An arginine on a loop of the target, a MarR family DNA-binding transcriptional regulator from Aurantimonadaceae, was the most distinctive residue of this site. It offered a binder a positive charge, a long side chain to lie against and a backbone open to hydrogen bonding.

Target sequence: MSSSAQQPNISAAASPQSRAFVPSLVNIMKSGRALITLRLAEIGLHSGQDHLLVALDPNGAPQLVSQLAEATGVRASTTSKMLDRLELKGLVTRRSDGPDRRHTMVSLTPEGIALRAEVETLWENVEAYIMRGCADGEEEDVRHAASRLDALMTERLRRLR

Starting minibinder, 63 residues: MSDFARKLLEARHDIEYYFDSNGEEKTKEGMREFLREDFPEYTEEDIEELVEELDKIFKEEQQ

Predicted complex (target, then binder):
């Protein structure tokens, strides 16, 4: 005897693919961008500049542009172009011994350090806003799942390259 | 994965990151110039195929 649970919800719809989380990943990406972009604009930043600033040392210690590029998953040339905008704003400084961009060092200025801290506060506030919907004890599970998904997906992308 | 698909993955990531962080629109000509300069190993044929496909993708995402 077929139940209503088997027809629409249990049979084919209950397959591993039908309970998959890929549609949720797509929505999370769009929703996360929406939640953050308006707040970034209030402090004068475009999407992606927050990630770049936070990837720099919070105390202004110099880093190689190539290391920053690796951390952000883009080419060093792309990273260097993005840094041009931040440097014009007085948020970073660069030091290079010549035309070889792989040896260019980047550091936050005092103004950059302050803005980086504002970005971290902004991110914390967005996270707190999202977590208002969590049941008791659920927040840690959500944070763990997000961290695990990030690591798993990053590894799969690395294998494609 | 095909050679084209691999190039699409690489190009898309850098283009999104760069153009979004600058607040710039992803026009076909802008993407061509970016790829010519920063992906010099790509042929002009590669670049045109990638730009046409990326333009479709980004337009569909904007609805």
């Amino acid at each position: 005897m077929s139940s209503s649970a088997q027809q629409p919800n249990i049979s084919a719809a209950a397959s591993p693919q039908s309970r998959a989380f890929v549609p949720s990943l797509v929505n999370i990406m769009k929703s996360g961008r929406a939640l953050i972009t308006l707040r970034l604009a209030e402090i004068g930043l475009h999407s992606g500049q927050d990630h770049l600033l936070v990837a720099l040392d919070p105390n202004g210690a110099p880093q190689l542009v190539s290391q920053l590029a690796e951390a952000t998953g883009v080419r060093a040339s792309t990273t260097s172009k993005m840094l041009d905008r931040l440097e014009l704003k007085g948020l970073v400084t660069r030091r290079s011994d010549g035309p070889d961009r792989r040896h260019t060092m980047v550091s936050l200025t005092p103004e950059g350090i302050a803005l980086r801290a504002e970005v971290e506060t902004l991110w914390e506030n967005v996270e707190a806003y999202i977590m208002r919907g969590c049941a008791d004890g659920e927040e840690e599970d959500v944070r763990h799942a997000a961290s695990r998904l990030d690591a798993l997906m990053t590894e799969r992308l690395r294998r494609l390259r | 994965m095909s050679d084209f698909a691999r190039k699409l993955l690489e190009a898309r990531h850098d283009i999104e990151y760069y153009f979004d962080s600058n607040g710039e629109e992803k026009t076909k000509e802008g993407m061509r110039e970016f790829l010519r300069e920063d992906f010099p190993e790509y042929t002009e044929e590669d670049i045109e195929e990638l730009v046409e496909e990326l333009d479709k993708i980004f337009k569909e995402e904007q609805q």

All structures and binding outcomes described here were computed by a model, and none was measured.

That arginine, R75, led into a target helix carrying S77, T78, K81 and M82. The starting binder met this stretch with both its first and second helices, and the first also reached target S47, G48 and Q49 at one end and L157 toward the other. Each step made one or more substitutions in the best design so far, called the incumbent, and was judged against it.

Step 1 was H13->I, in the first helix, where the histidine had hydrogen-bonded to the backbone of target T72 and G73 and rested against G73 and V74. With this substitution, predicted binding went up. I13 lay against target R161 instead, and binder L9 gained contact with target L160. Burying polar groups costs them their bonds to water, so nonpolar packing may have been the better bargain. I13 was kept.

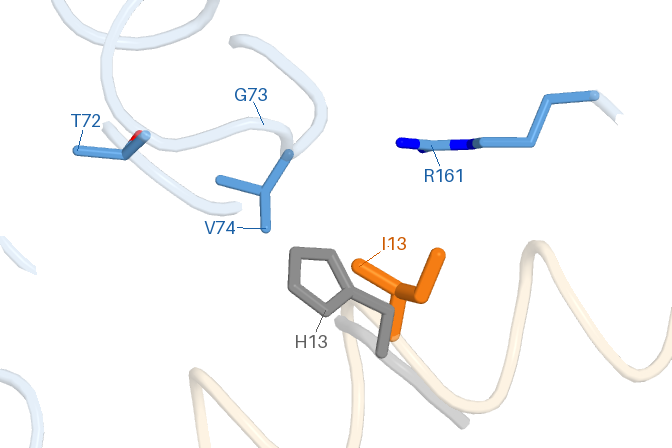
H13->I is shown with the old side chain in gray, the new one in orange, and target T72, G73, V74 and R161 in blue. Each close-up shows one of several predicted models, with close polar atoms joined by dashes; only those that persist from model to model count as bonds in the text.

Step 2, M1->V + I13->E, changed the binder residues touching target L160 and R161, respectively. Afterward, the target was predicted to be bound worse than by the incumbent. V1 still touched L160, and salt bridges formed from E13 to R161 and from binder E16 to target R33. Exposed ion pairs often gain little over solvation, which may explain the result, although the valine could also have contributed.

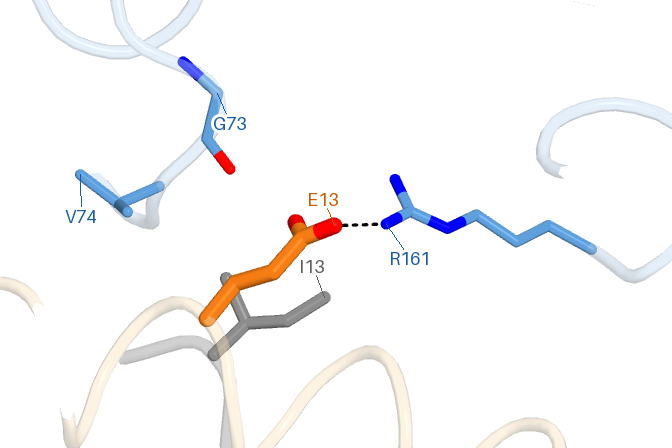
I13->E is shown with target G73, V74 and R161.

Step 3 tried F34->N, replacing a second-helix ring that leaned on target T78; binding dropped sharply, per the model. N34 hydrogen-bonded to target K81, but binder D14 lost its packing against target V74 and T78 and its bond to the R75 backbone. The ring probably supported its neighbors as well as making a contact of its own.

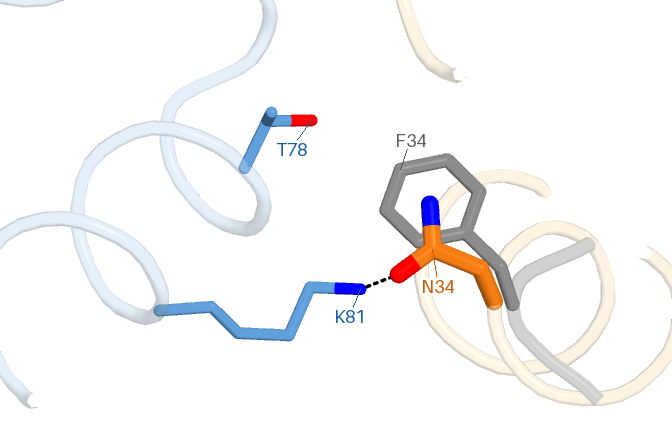
F34->N is shown with target T78 and K81.

Step 4 was E10->R + D14->S + D38->F. In the incumbent, E10 paired with target R161, D14 hydrogen-bonded to target T78 and the R75 backbone, and D38, in the second helix, paired with target K81. Predicted binding went far down, and the model could not place the binder reliably. Removing three acids beside a basic surface was a plausible cause, but their separate effects were unknown.

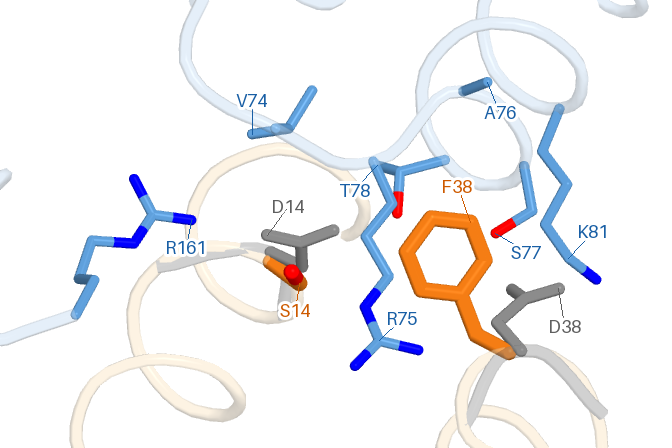
D38->F and D14->S are laid onto the earlier design's pose, near target V74, R75, S77, T78 and K81.

Step 5 combined S21->T + D38->E. S21, late in the first helix, made backbone hydrogen bonds to target S47 and Q49 and touched M82, while D38 contacted target R75, S77 and K81. Following these substitutions, the target was expected to be bound far worse than by the incumbent. T21 touched target G48 but lost S47 and M82, whereas E38 kept the K81 salt bridge. Threonine's branch near the backbone or glutamate's extra length may have spoiled the fit.

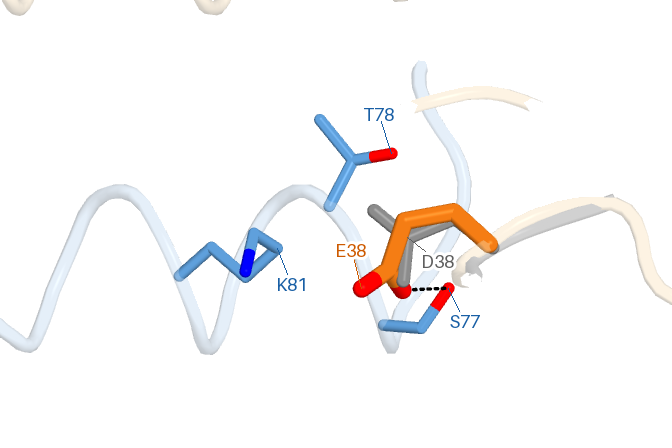
D38->E is shown with target S77, T78 and K81.

Step 6 tried E10->Q + Y18->V + E41->W. E10 had paired with target R161, first-helix Y18 had lain against target K81, and loop residue E41 had paired with target R75. Modelled binding fell steeply, and no dependable arrangement of the complex emerged. Losing salt bridges and an aromatic surface together may have removed too much support.

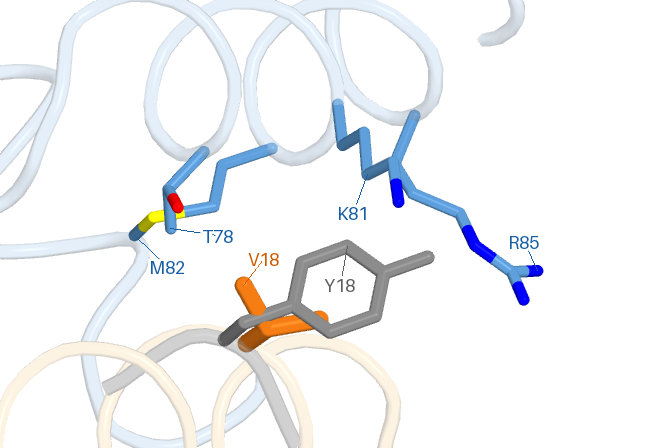
Y18->V is shown with target T78, K81, M82 and R85.

Step 7, S21->F + D38->S, changed the serine beside target S47, Q49 and M82 and the aspartate paired with target K81. Predicted binding went up. F21 kept the backbone hydrogen bonds and settled among target G48, Q49, L52, M82, R85 and L86. S38 gave up the salt bridge but hydrogen-bonded to target R75, S77 and T78. The ring apparently filled a largely nonpolar pocket, while the short serine suited the start of the target helix. Either could have driven the gain, and both entered the incumbent.

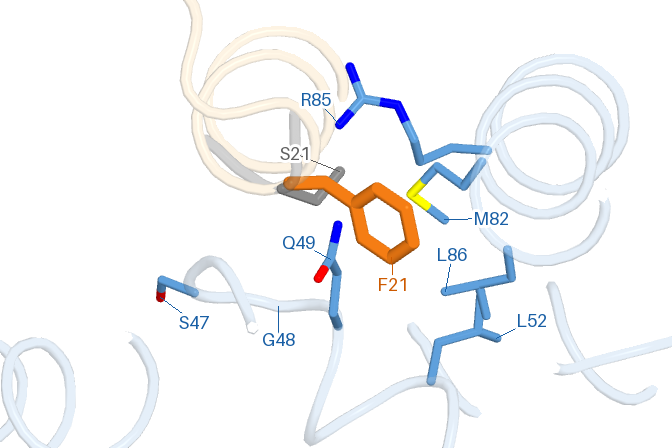
S21->F is shown with target S47, G48, Q49, L52, M82, R85 and L86.

Step 8, E24->D, shortened a binder loop residue that only grazed target R85. The target was then predicted to be bound about as well as by the incumbent. D24 made no lasting contact, suggesting that this position contributed little. A tie did not displace the incumbent, so E24 stayed.

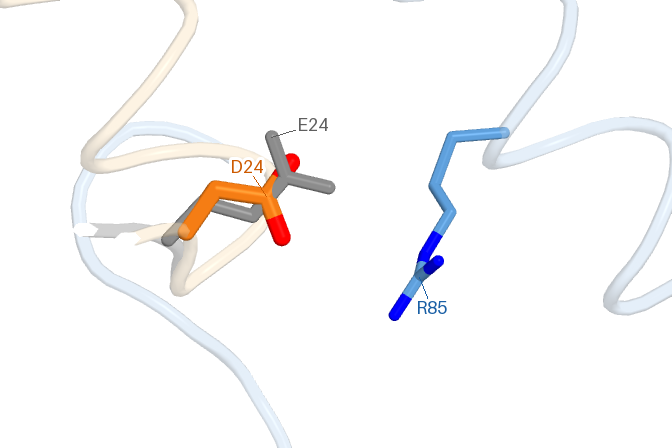
E24->D is shown with target R85.

Step 9 tried S38->E, replacing the serine bonded to target R75, S77 and T78; binding dropped, per the model. E38 restored a salt bridge to target K81 but lost the T78 hydrogen bonds, and binder F34 lost contact with K81. This lone substitution suggested that a compact fit at position 38 mattered more than complementary charge.

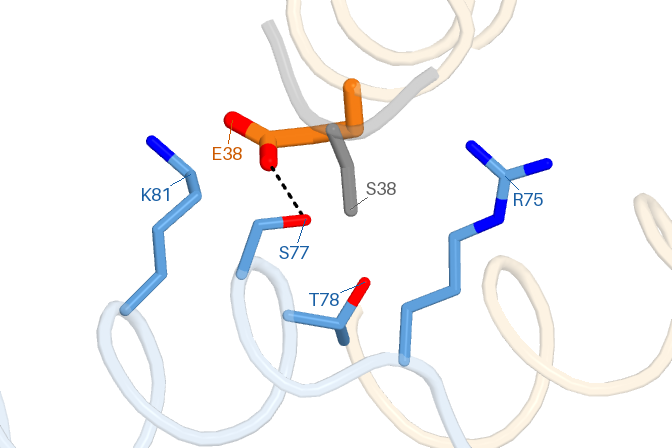
S38->E is shown with target R75, S77, T78 and K81.

Step 10, E37->D, shortened a second-helix acid paired with target K81. Predicted binding stayed about where it was. D37 kept the salt bridge and also rested against the lysine, whose flexibility probably accommodated either length. The incumbent retained E37.

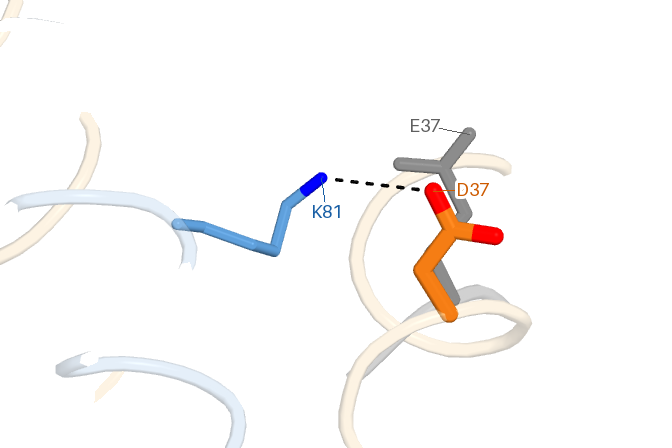
E37->D is shown with target K81.

Step 11, E37->Y, removed the charge from that same partner of target K81. Following it, the target was expected to be bound roughly as well as before. Y37 lay against K81, while binder Y18 lost target T78 and binder F34 lost K81. The salt bridge seemed dispensable, at least with a ring in its place. The incumbent was unchanged.

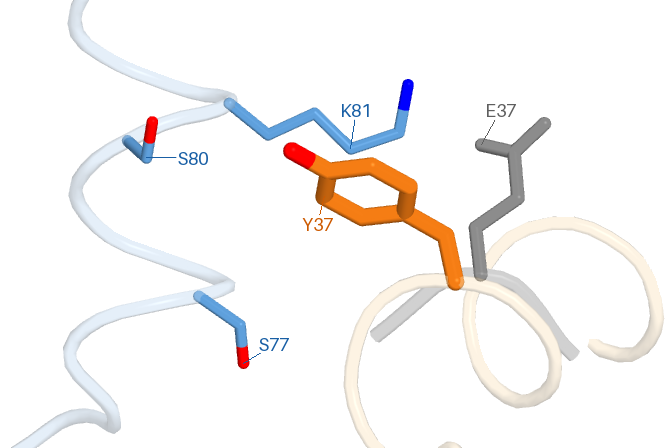
E37->Y is shown with target S77, S80 and K81.

Step 12 tried D14->K + G23->T + F34->T. D14 had engaged target V74, R75 and T78, loop residue G23 had brushed target H46, and F34 had covered target T78 and K81. Computed binding dropped heavily, leaving no trustworthy placement to inspect. A lysine near R75 could have brought repulsion, but step 3 had shown that replacing F34 could be costly by itself.

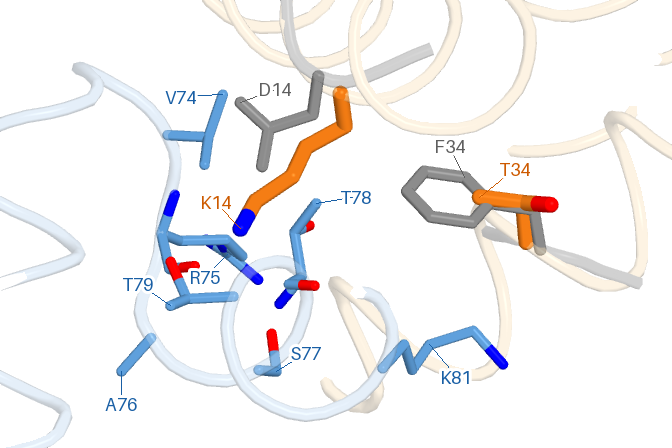
D14->K and F34->T are laid onto the earlier design's pose, near target V74, R75, T78 and K81.

Step 13 was E10->R + Y18->W + F34->L. By then E10 touched target R161 without a salt bridge, Y18 touched target T78, K81 and M82, and F34 shared T78 and K81. Predicted binding essentially stayed put. R10 touched R161 despite the like charges of R161 and target R75, W18 spread over K81, M82 and target R85, and L34 kept K81. Leucine may have preserved the nonpolar support that asparagine could not, though gains and losses could also have cancelled. None was adopted.

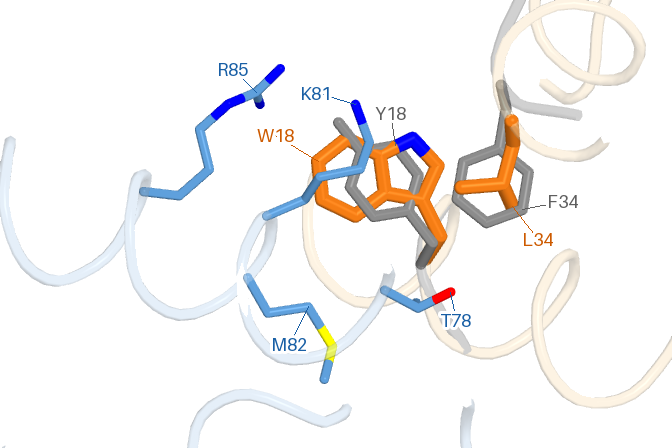
Y18->W and F34->L are shown with target T78, K81, M82 and R85.

Step 14 was D20->N + S38->Q + F39->Q. First-helix D20 had paired with target R33, S38 had bonded to target R75, S77 and T78, and loop residue F39 had lain against R75. The target was now predicted to be bound far worse than by the incumbent. N20 lost the salt bridge, Q38 lost the bonds to R75 and T78, and Q39 hydrogen-bonded to R75, which no longer paired with binder E41. The damage may have been spread across these sites.

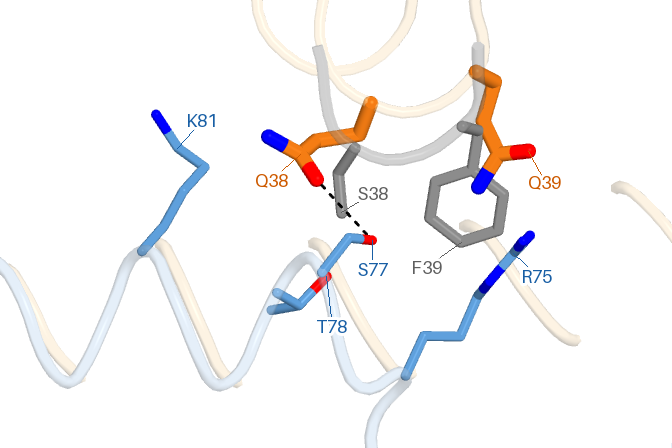
S38->Q and F39->Q are shown with target R75, S77, T78 and K81.

Step 15 tried F21->Q + F39->W, changing the ring in the target's L52, M82 and L86 pocket and the ring against target R75. Binding fell a long way, per the model. W39 still met R75, whereas Q21 lost both leucines, along with target G48 and R85. Poor filling of the pocket by a polar side chain was the likelier cause, though it was not isolated.

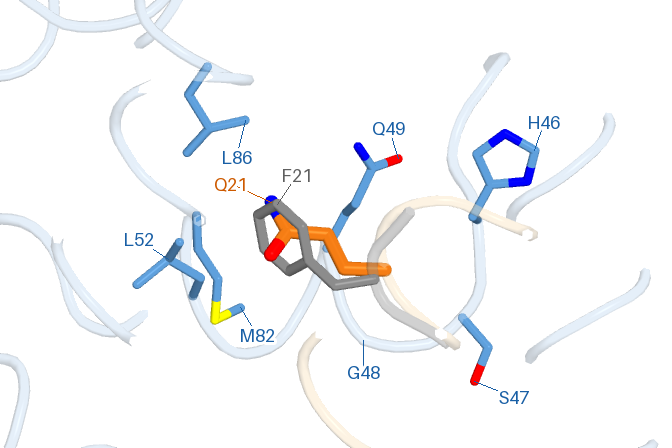
F21->Q is shown with target S47, G48, Q49, L52, M82 and L86.

Step 16 was L9->F + Y18->R + F39->Y. First-helix L9 had nestled against target L157, L160 and R161, Y18 against target T78, K81 and M82, and F39 against target R75. Predicted binding went down greatly, and the binder's position became uncertain. Crowding at position 9 or a positive charge beside K81 might have been responsible, but there were no reliable contacts to check.

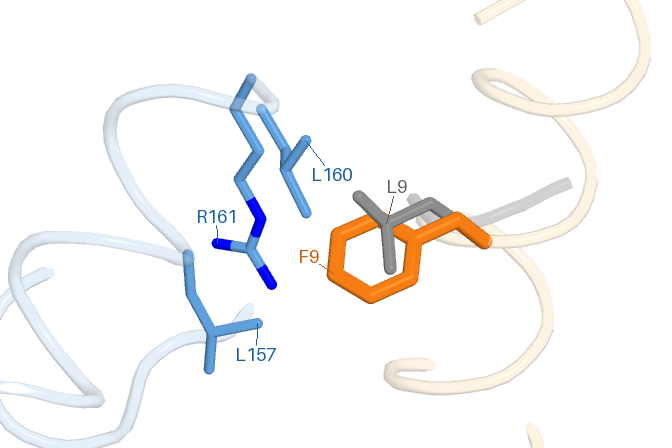
L9->F is shown with target L157, L160 and R161.

Step 17, F21->M, changed only the ring seated among target L52, M82 and L86. Following it, the target was expected to be bound far worse than by the incumbent. M21 kept all of the ring's partners except target R85, and binder Y18 lost target T78. Each loss had been tolerated in an earlier step, so the contacts did not explain so large a drop. A flat, rigid ring perhaps filled the pocket better than a flexible chain.

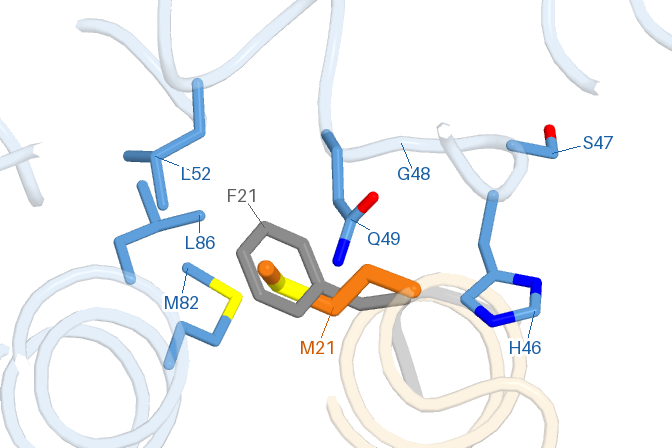
F21->M is shown with target S47, G48, Q49, L52, M82 and L86.

Step 18 tried F21->Y + G23->M + E41->I, altering the pocket ring, the glycine skimming target H46 and the acid paired with target R75. Modelled binding dropped sharply. Y21 stayed in the pocket and hydrogen-bonded to the backbone of target M82, but lost the backbone bonds to target S47 and Q49. M23 leaned on H46, and I41 found no stable partner. The added hydroxyl may have shifted the binder, and the missing salt bridge may also have mattered.

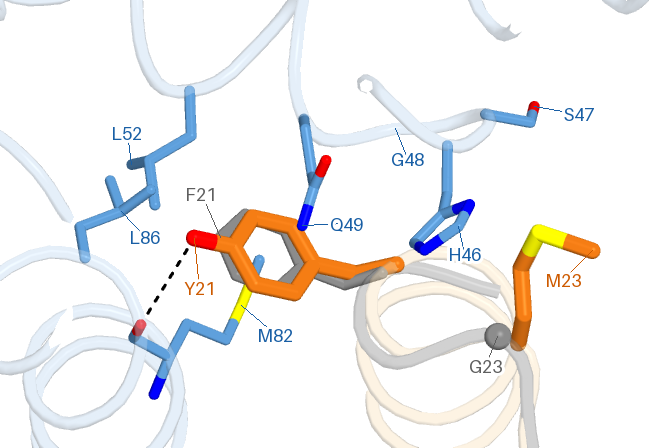
F21->Y and G23->M are shown with target H46, S47, Q49, L52, M82 and L86.

Step 19 was R6->Q + N22->E + S38->A. In the first helix, R6 had bonded to the backbone of target L160 and N22 had only glanced off target H46 and R85; S38 had bonded to target R75, S77 and T78. Predicted binding went up. Q6 bonded to the backbone of target R161, E22 formed a salt bridge with R85, and A38 kept its backbone bonds to R75 and S77. Better charge matching may have helped, and serine's hydroxyl appeared unnecessary in this combination. All three substitutions were kept.

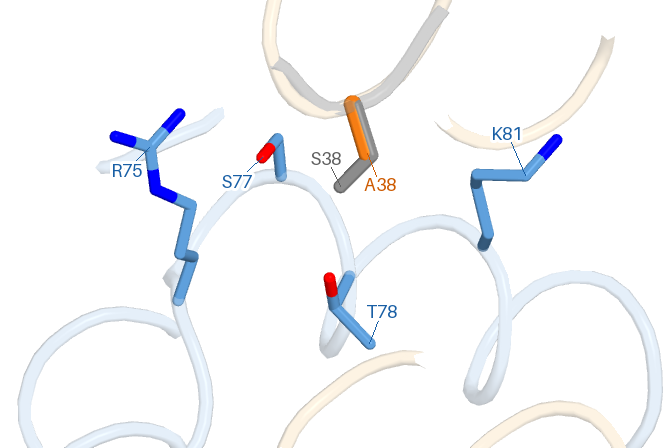
S38->A is shown with target R75, S77, T78 and K81.

The best design overall thus carried R6->Q + H13->I + S21->F + N22->E + D38->A. It was predicted to bind far better than the starting design, with a confidently modelled interface.

Final sequence: MSDFAQKLLEARIDIEYYFDFEGEEKTKEGMREFLREAFPEYTEEDIEELVEELDKIFKEEQQ

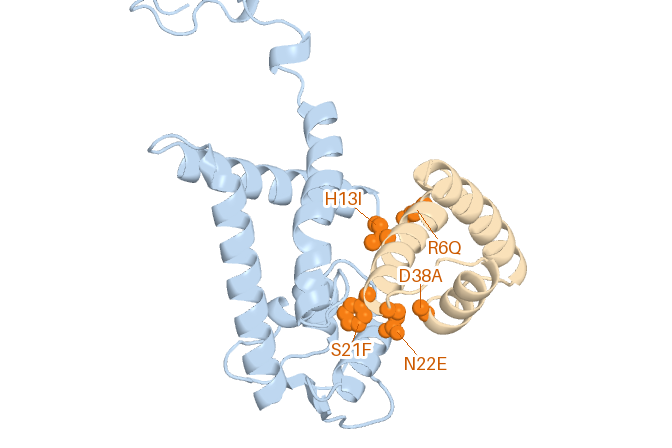
The whole final complex is shown with the target in pale blue, the binder in pale orange and the side chains that differ from the start as orange spheres.

Taken together, the predictions favored phenylalanine at binder position 21, filling the target's L52, M82 and L86 pocket while its backbone bonded to target S47 and Q49. At binder position 38 they favored a small residue, serine or alanine, with its backbone bonded to target R75 and S77. They also favored nonpolar bulk at binder position 34, near target T78 and K81, and isoleucine at 13, which joined binder L9 against the target's L157 to R161 stretch.

Around this core, the favored designs kept rings at binder positions 18 and 39, binder D14 bonded to target R75 and T78, and acids at binder positions 20, 41 and finally 22, facing target R33, R75 and R85, respectively. Evidence for these came only from combined substitutions. Binder positions 24 and 37 tolerated what was tried.

The predictions argued against methionine at binder position 21, asparagine at 34 and glutamate at 38, each tested alone. Less directly, they disfavored glutamine or tyrosine at 21, other large residues at 38, and stripping away several acids that faced this basic surface.